# A minibinder against a bacterial CHRD domain-containing protein

The starting design is a 68-residue minibinder that lays its third strand alongside a strand of its target, a bacterial CHRD domain-containing protein.

Target sequence: MKKTLLIAAMLTFGAGQALAAAHFFSADASVNSNGALVVSFDEAGVGNATVLESLTAQGTAVYACINHGGKNPSASNKTTVTGAVRADGTFPATKNGRVRGSLEAGPPDEGNFACPSGQDLIIACVRYTDVLLTDLTNGVSIVPTGTFSRNFFSIPGSCPN

Starting binder sequence: MVSLFFEGPGYFRFRYRDPEGLRRVIQIPSPSASPEDLARAERIKERLEAYFAEHPDFEPEELLPLLQ

A model of the two together, with the target as the first chain:
């Protein structure tokens, strides 16, 4: 009987992970009515501790101005902004080391762009790339699937119908 | 400066600017907006603001202990 091999194998398997390895079942992306990226996730194997989740992406948003009560933004009074977006959150584990929740990041802010008197600032469209959800506590990540853009108004050349 | 806000049930969200000026969010779960939960959220907001004043080059991971 190879007793020495069994002892060595037992010692080496405990070094790199918790008893139940964390993993994502799913991460589903959408864009809400404010133009923010929302990722809902389902994760297991996290033990009974609170986990820190981080949502990161690059966001591109087109801001424009619209007359009070108007229906169409001006094609000439707009700005496109691109920037990193991030949201972090704590999530207590639930039954059987399971955690479910959502994070909401962005949109990138409009910076110094402003509308003249009589007009309102609106977001015409937004899109997100390089979207990643990371469990910073357990060192695992998932690339979400789903919807990464939303059009609220059409602007030829900037925001599709 | 830190803004506390609610958008949908289940979370308190804190909007802040990082040391590079980028707008970010950190959030905690909240089962309700009871007076006790709101008071806890206001204490967290105060801790975040104090921390930012003392640590202008913070990293997001440094904020975790402040969320309790």

All structures and binding outcomes here are computed predictions, not measurements.

Binder Val25 and Gln27 pair with the target backbone at Arg86 and Asp88. Nearby, binder Tyr11 rests on target Phe91, while binder Arg13, Arg17 and Arg23 meet the target's acidic Glu104 and Asp109. The binder's second helix leans on target Leu52 and Arg86.

Each round makes replacements in the template, the best binder so far.

## Round 1: methionine in place of Val25, asparagine in place of Gln27

Problem: Do these replacements leave affinity intact?

Solution: No, predicted affinity drops. Both residues keep their backbone pairing, but Met25 loses valine's packing on target Ala87, and the shorter Asn27 hydrogen-bonds to the backbone of target Glu104 instead of Ser102. Either change could be responsible. The starting design remains the template.

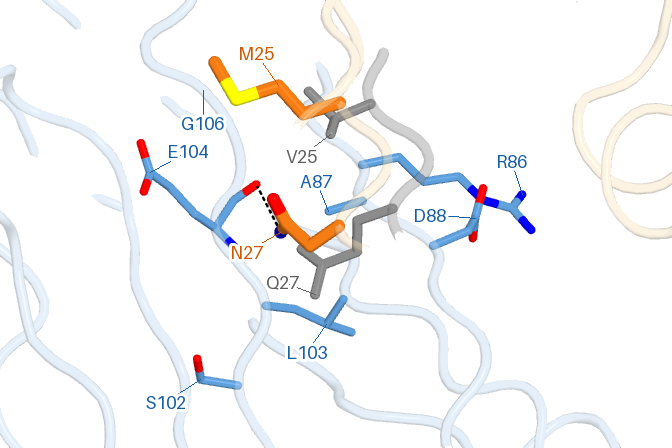
Methionine in place of Val25 and asparagine in place of Gln27, with old side chains gray, new ones orange, and target residues, including Ala87 and Ser102, blue. The close-ups each come from a single predicted structure, whose polar contacts are dashed; a bond that most other predictions lack is treated as absent in the text.

## Round 2: histidine in place of Arg17, leucine in place of Gln27

Problem: For binding, is this variant an upgrade or a downgrade?

Solution: A large predicted downgrade, with no reliable bound arrangement. In the template, Arg17 forms a salt bridge with target Asp109, and Gln27 bonds to the backbone of target Ser102. Mostly neutral histidine and nonpolar leucine probably suit neither job, and both are dropped.

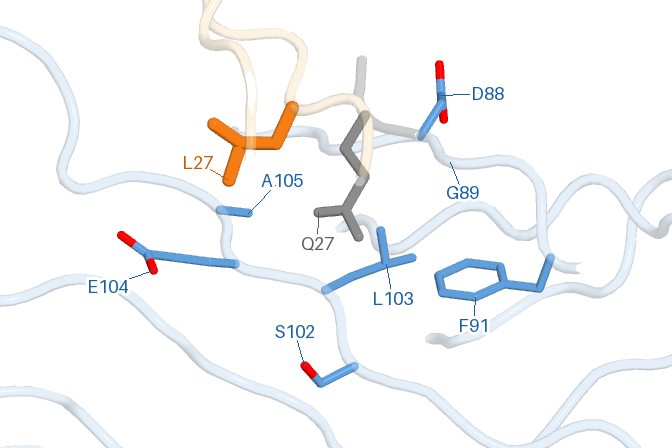
Leucine in place of Gln27, near target Asp88, Ser102 and Leu103.

## Round 3: alanine in place of Arg17, leucine in place of Ile28

Problem: How do these replacements affect recognition of the target?

Solution: Predicted recognition suffers, so the template stays. Ala17 gives up the salt bridge to target Asp109, while Leu28, like isoleucine, only grazes target Thr90. The lost charge pair is the likelier cause.

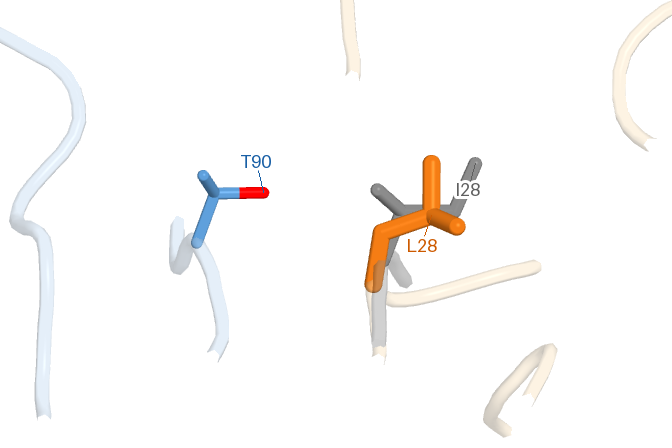
Leucine in place of Ile28, beside target Thr90.

## Round 4: proline in place of Arg23, valine in place of Ile26

Problem: Is affinity preserved with this pair?

Solution: Yes, predicted affinity is about the same. Pro23 retains little of arginine's contact with target Asp109, and Val26 sits against target Asp88 as isoleucine does. Arg23's packing seems dispensable in this template, which is kept.

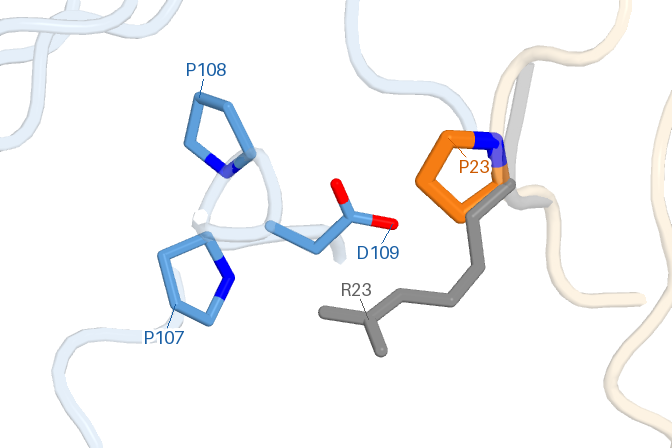
Proline in place of Arg23, near target Pro107, Pro108 and Asp109.

## Round 5: alanine in place of Glu46, arginine in place of Glu61

Problem: Is this an upgrade or a downgrade for binding?

Solution: A predicted upgrade, and the new template. Position 61 trades a salt bridge with target Arg86 for packing and a backbone hydrogen bond at target Leu136, a fitting use of arginine's long stem and polar tip. Binder Leu22 and Leu63 gain contacts, while Tyr11 loses its own. Position 46 has no lasting target contact either way, so Arg61 is the likelier contributor, though it is not tested alone.

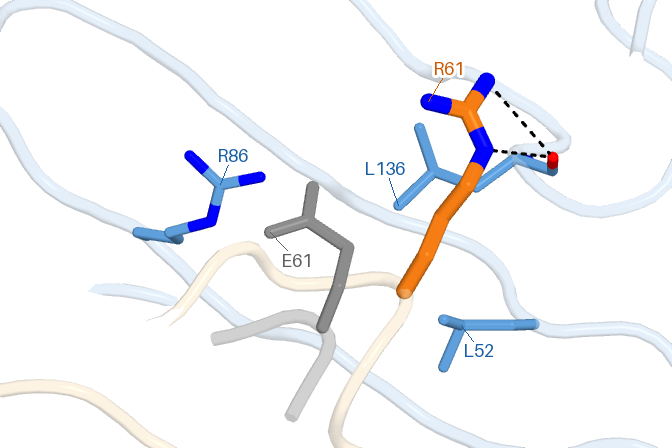
Arginine in place of Glu61, with target Leu52, Arg86 and Leu136.

## Round 6: glutamate in place of Arg17, tyrosine in place of Leu22

Problem: What happens to recognition of the target?

Solution: It is predicted to suffer, and the template stands. Glu17 loses the bridge to target Asp109, which probably repels it. Tyr22 keeps leucine's contact with target Ala84, but binder Val25 loses its pairing with target Arg86 and its packing on Ala87.

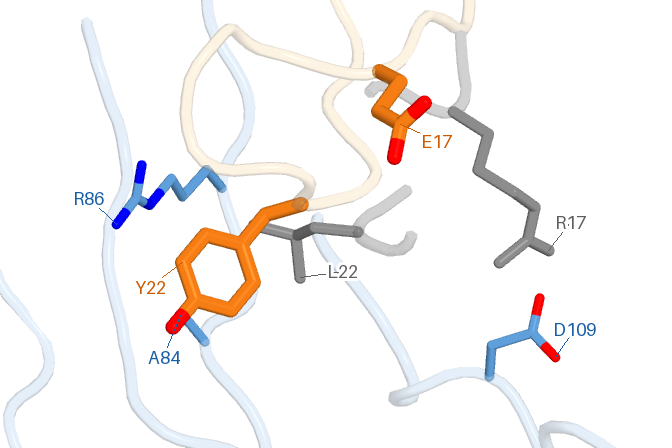
Glutamate in place of Arg17 and tyrosine in place of Leu22, with target Ala84, Arg86 and Asp109.

## Round 7: proline in place of Arg24, methionine in place of Ile28

Problem: Do these replacements leave affinity intact?

Solution: No, predicted affinity drops sharply, and no dependable complex emerges. Removing Arg24 might ease repulsion from target Arg86, but proline probably distorts the pairing strand. Met28, replacing a residue that only brushes the target, may also contribute. Neither is kept.

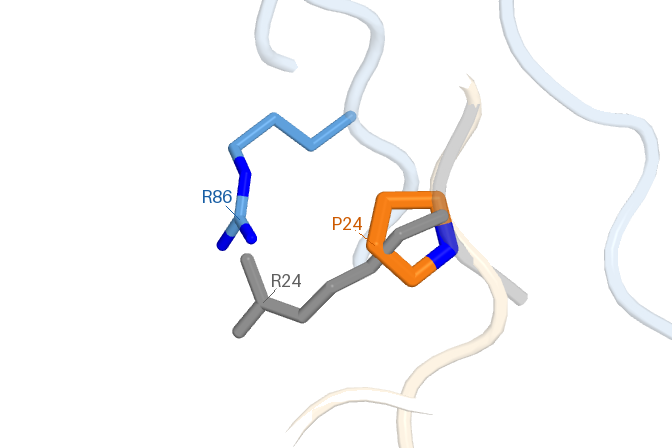
Proline in place of Arg24, beside target Arg86.

## Round 8: histidine in place of Arg13, lysine in place of Val25

Problem: Does this variant upgrade or downgrade binding?

Solution: It is a large predicted downgrade, with no convincing placement on the target, and is discarded. The template's Arg13 forms a salt bridge with target Glu104, and its Val25 rests on target Ala87. Losing the bridge could hurt, as could pushing a charged lysine against a nonpolar spot.

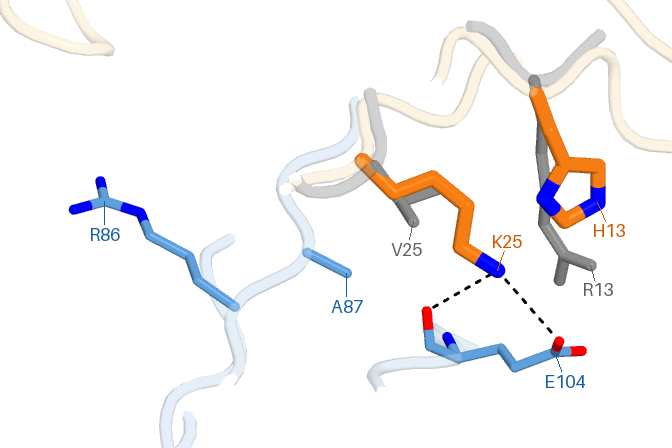
Histidine in place of Arg13 and lysine in place of Val25, with target Arg86, Ala87 and Glu104.

## Round 9: leucine in place of Arg23, tyrosine in place of Leu63

Problem: How does recognition respond to this pair?

Solution: Modelled recognition suffers, so the template is unchanged. Since round 5, Arg23 has a salt bridge with target Asp109, which leucine cannot make. Tyr63 adds a hydrogen bond to target Asp88, but binder Leu67 leaves target Thr90. The losses apparently outweigh the gains.

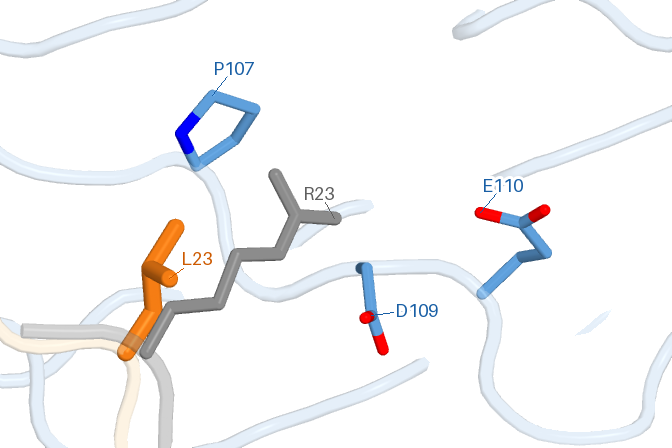
Leucine in place of Arg23, near target Pro107, Asp109 and Glu110.

## Round 10: glutamate in place of Arg23, valine in place of Ile26

Problem: Does affinity stay intact with these replacements?

Solution: No, computed affinity falls, and neither is kept. Glu23 loses touch with target Asp109, and binder Arg13 and Arg17 lose their salt bridges too. Val26 packs against target Asp88, and binder Arg24 gains a bridge there. An acid facing an acidic patch is the likelier problem.

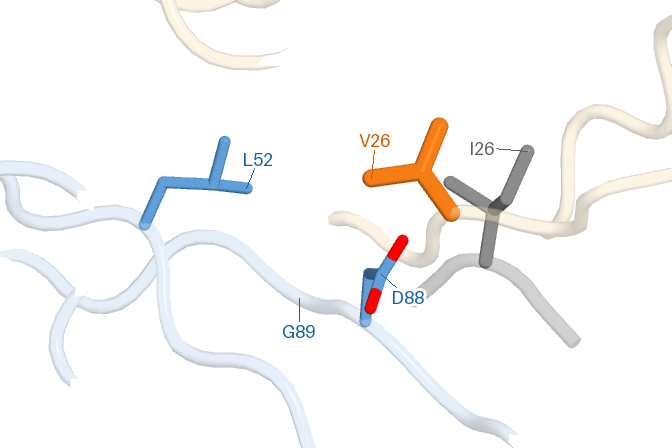
Valine in place of Ile26, with target Leu52, Asp88 and Gly89.

## Round 11: leucine in place of Arg23, methionine in place of Gln27

Problem: For binding, is this a step up or down?

Solution: A large predicted step down, so the template holds. Leu23 again forfeits the bridge to target Asp109. Met27 lies against target Leu103 and Glu104 but loses glutamine's hydrogen bonds to Thr90 and Ser102. Round 9 shares Leu23 and suffers less, suggesting that these bonds matter, although that variant also carries Tyr63.

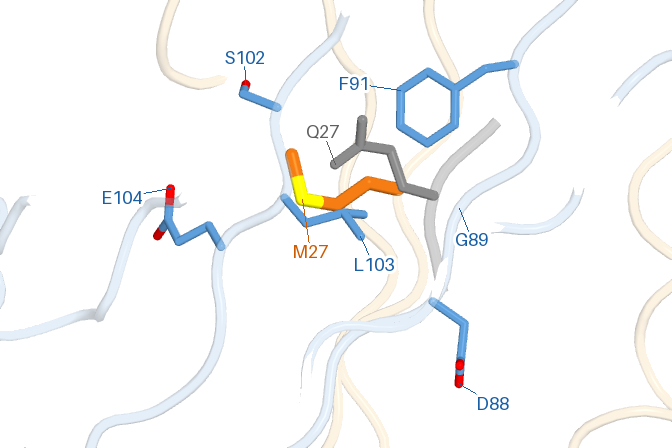
Methionine in place of Gln27, near target Ser102, Leu103 and Glu104.

## Round 12: tyrosine in place of Val25, arginine in place of Ile26

Problem: What do these replacements do to recognition?

Solution: Predicted recognition suffers greatly, and both are dropped. In the template, Val25 pairs with target Arg86 and Asp88, while Ile26 only skims Asp88. Two larger, more polar side chains may upset the pairing, but without a trustworthy bound model, contacts cannot show which is responsible.

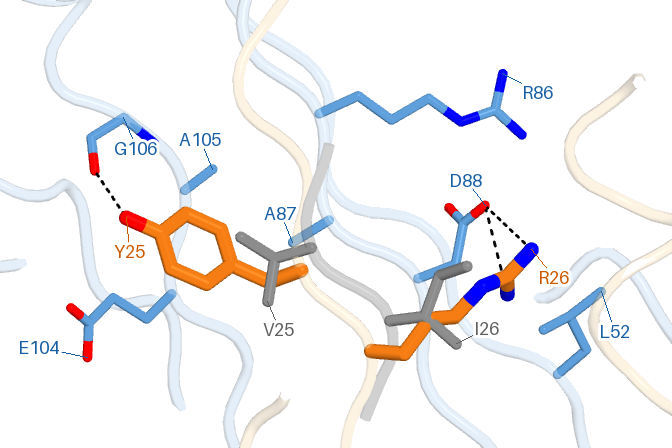
Tyrosine in place of Val25 and arginine in place of Ile26, near target Arg86, Ala87 and Asp88.

## Round 13: phenylalanine in place of Arg13, lysine in place of Arg61

Problem: Does this pair leave affinity intact?

Solution: No, predicted affinity drops, and the template stays. Lys61 reproduces arginine's contacts with target Leu136, whereas Phe13 touches target Glu104 without a salt bridge. Setting a nonpolar ring against that acid may be the cost, though neither replacement is isolated.

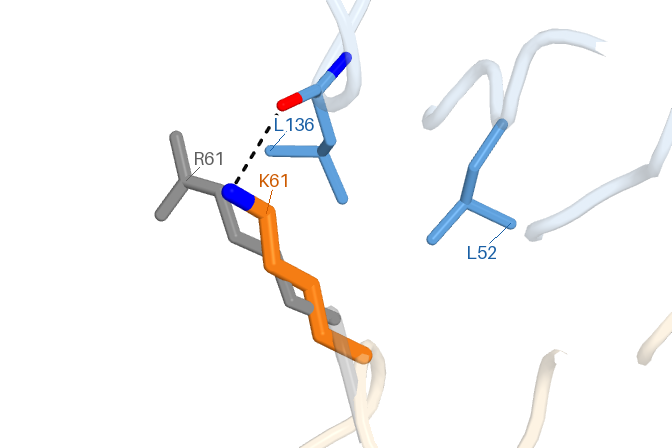
Lysine in place of Arg61, with target Leu52 and Leu136.

## Round 14: glutamine in place of Arg23, isoleucine in place of Leu67

Problem: Is this variant an upgrade or a downgrade?

Solution: A large downgrade in predicted binding, with the binder's position left uncertain. Glutamine lacks the charge that pairs Arg23 with target Asp109, and isoleucine, branched nearer the backbone, may fit target Thr90 less well than leucine. Neither carries forward.

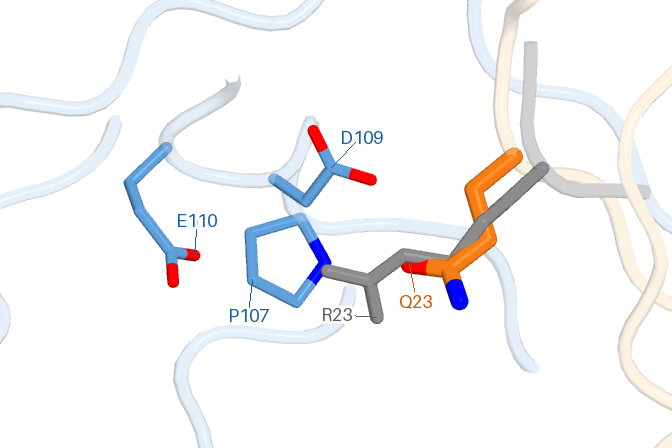
Glutamine in place of Arg23, near target Pro107, Asp109 and Glu110.

## Round 15: alanine in place of Leu63, arginine in place of Leu67

Problem: How is recognition of the target affected?

Solution: It is predicted to suffer badly, with no credible docked structure, so the template remains. The two leucines rest on target Asp88 and Thr90. Shrinking one and charging the other plausibly unseats the binder's second helix.

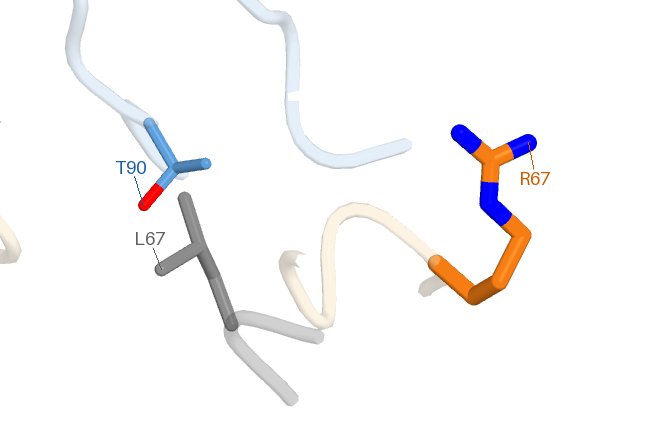
Arginine in place of Leu67 near target Thr90, with the variant laid onto the template's pose.

## Round 16: histidine in place of Arg13, tryptophan in place of Val25

Problem: Do these replacements leave affinity intact?

Solution: No, predicted affinity actually rises greatly, and this becomes the template. Trp25 keeps the backbone pairing and spreads its rings over target Val85, Ala87, Ala105 and Gly106, where valine covers only Ala87. His13 hardly reaches target Glu104, but binder Arg15 takes over the salt bridge, and binder Tyr11 regains target Phe91 and Ser102.

Round 8 differs only in having lysine at position 25, so tryptophan accounts for the gap between those variants. The target's small residues here probably form a shallow nonpolar bed for a broad ring system. Whether His13 itself helps is unknown.

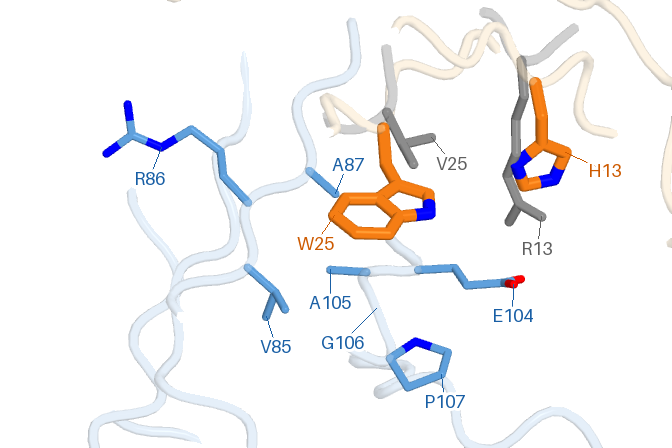
Histidine in place of Arg13 and tryptophan in place of Val25, with target Val85, Ala87, Glu104, Ala105 and Gly106.

## Round 17: aspartate in place of Ser32, valine in place of Pro60

Problem: For binding, is this pair an upgrade or a downgrade?

Solution: A large predicted downgrade, and it is set aside. Pro60 nestles against target Arg86, Asp88 and Leu136, whereas valine keeps only Asp88. Binder Asp18 and Glu20 gain bridges to target Arg86 while binder Tyr11 loses its contacts, suggesting that the binder shifts. Position 32 makes no stable target contact in either form, so Val60 is the likelier cause.

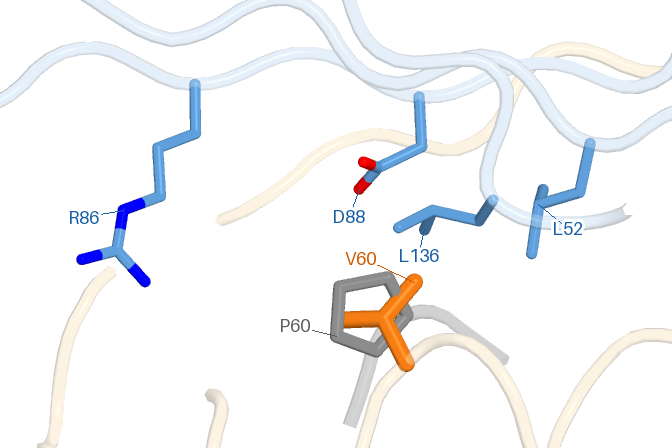
Valine in place of Pro60, with target Leu52, Arg86, Asp88 and Leu136.

## What this target wants from a binder

The best design comes from round 16 and is predicted to bind far better than the start. It carries histidine in place of Arg13, tryptophan in place of Val25, alanine in place of Glu46 and arginine in place of Glu61.

Final binder sequence: MVSLFFEGPGYFHFRYRDPEGLRRWIQIPSPSASPEDLARAERIKARLEAYFAEHPDFEPRELLPLLQ

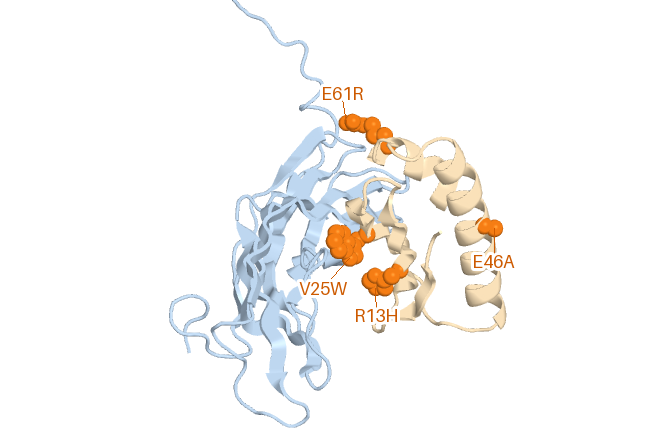
The final complex, with the target pale blue, the binder pale orange and side chains that differ from the start as orange spheres.

The predictions favor a binder strand paired with target Arg86, Asp88 and Thr90, carrying tryptophan at position 25 to cover the nonpolar patch and glutamine at 27 to hydrogen-bond with the target backbone. Around it, they favor arginines at binder positions 17 and 23 for target Asp109, and another within reach of target Glu104. On the binder's second helix, they favor Pro60, Arg61 and leucines at 63 and 67.

They disfavor acids facing target Asp109, lysine at binder position 25 and proline at 24, although proline at 23 is tolerated in the starting design. Bulk alone at 25 seems insufficient, since the methionine and tyrosine variants both lose ground. Because every round pairs two replacements, most of these single-position preferences remain inferences.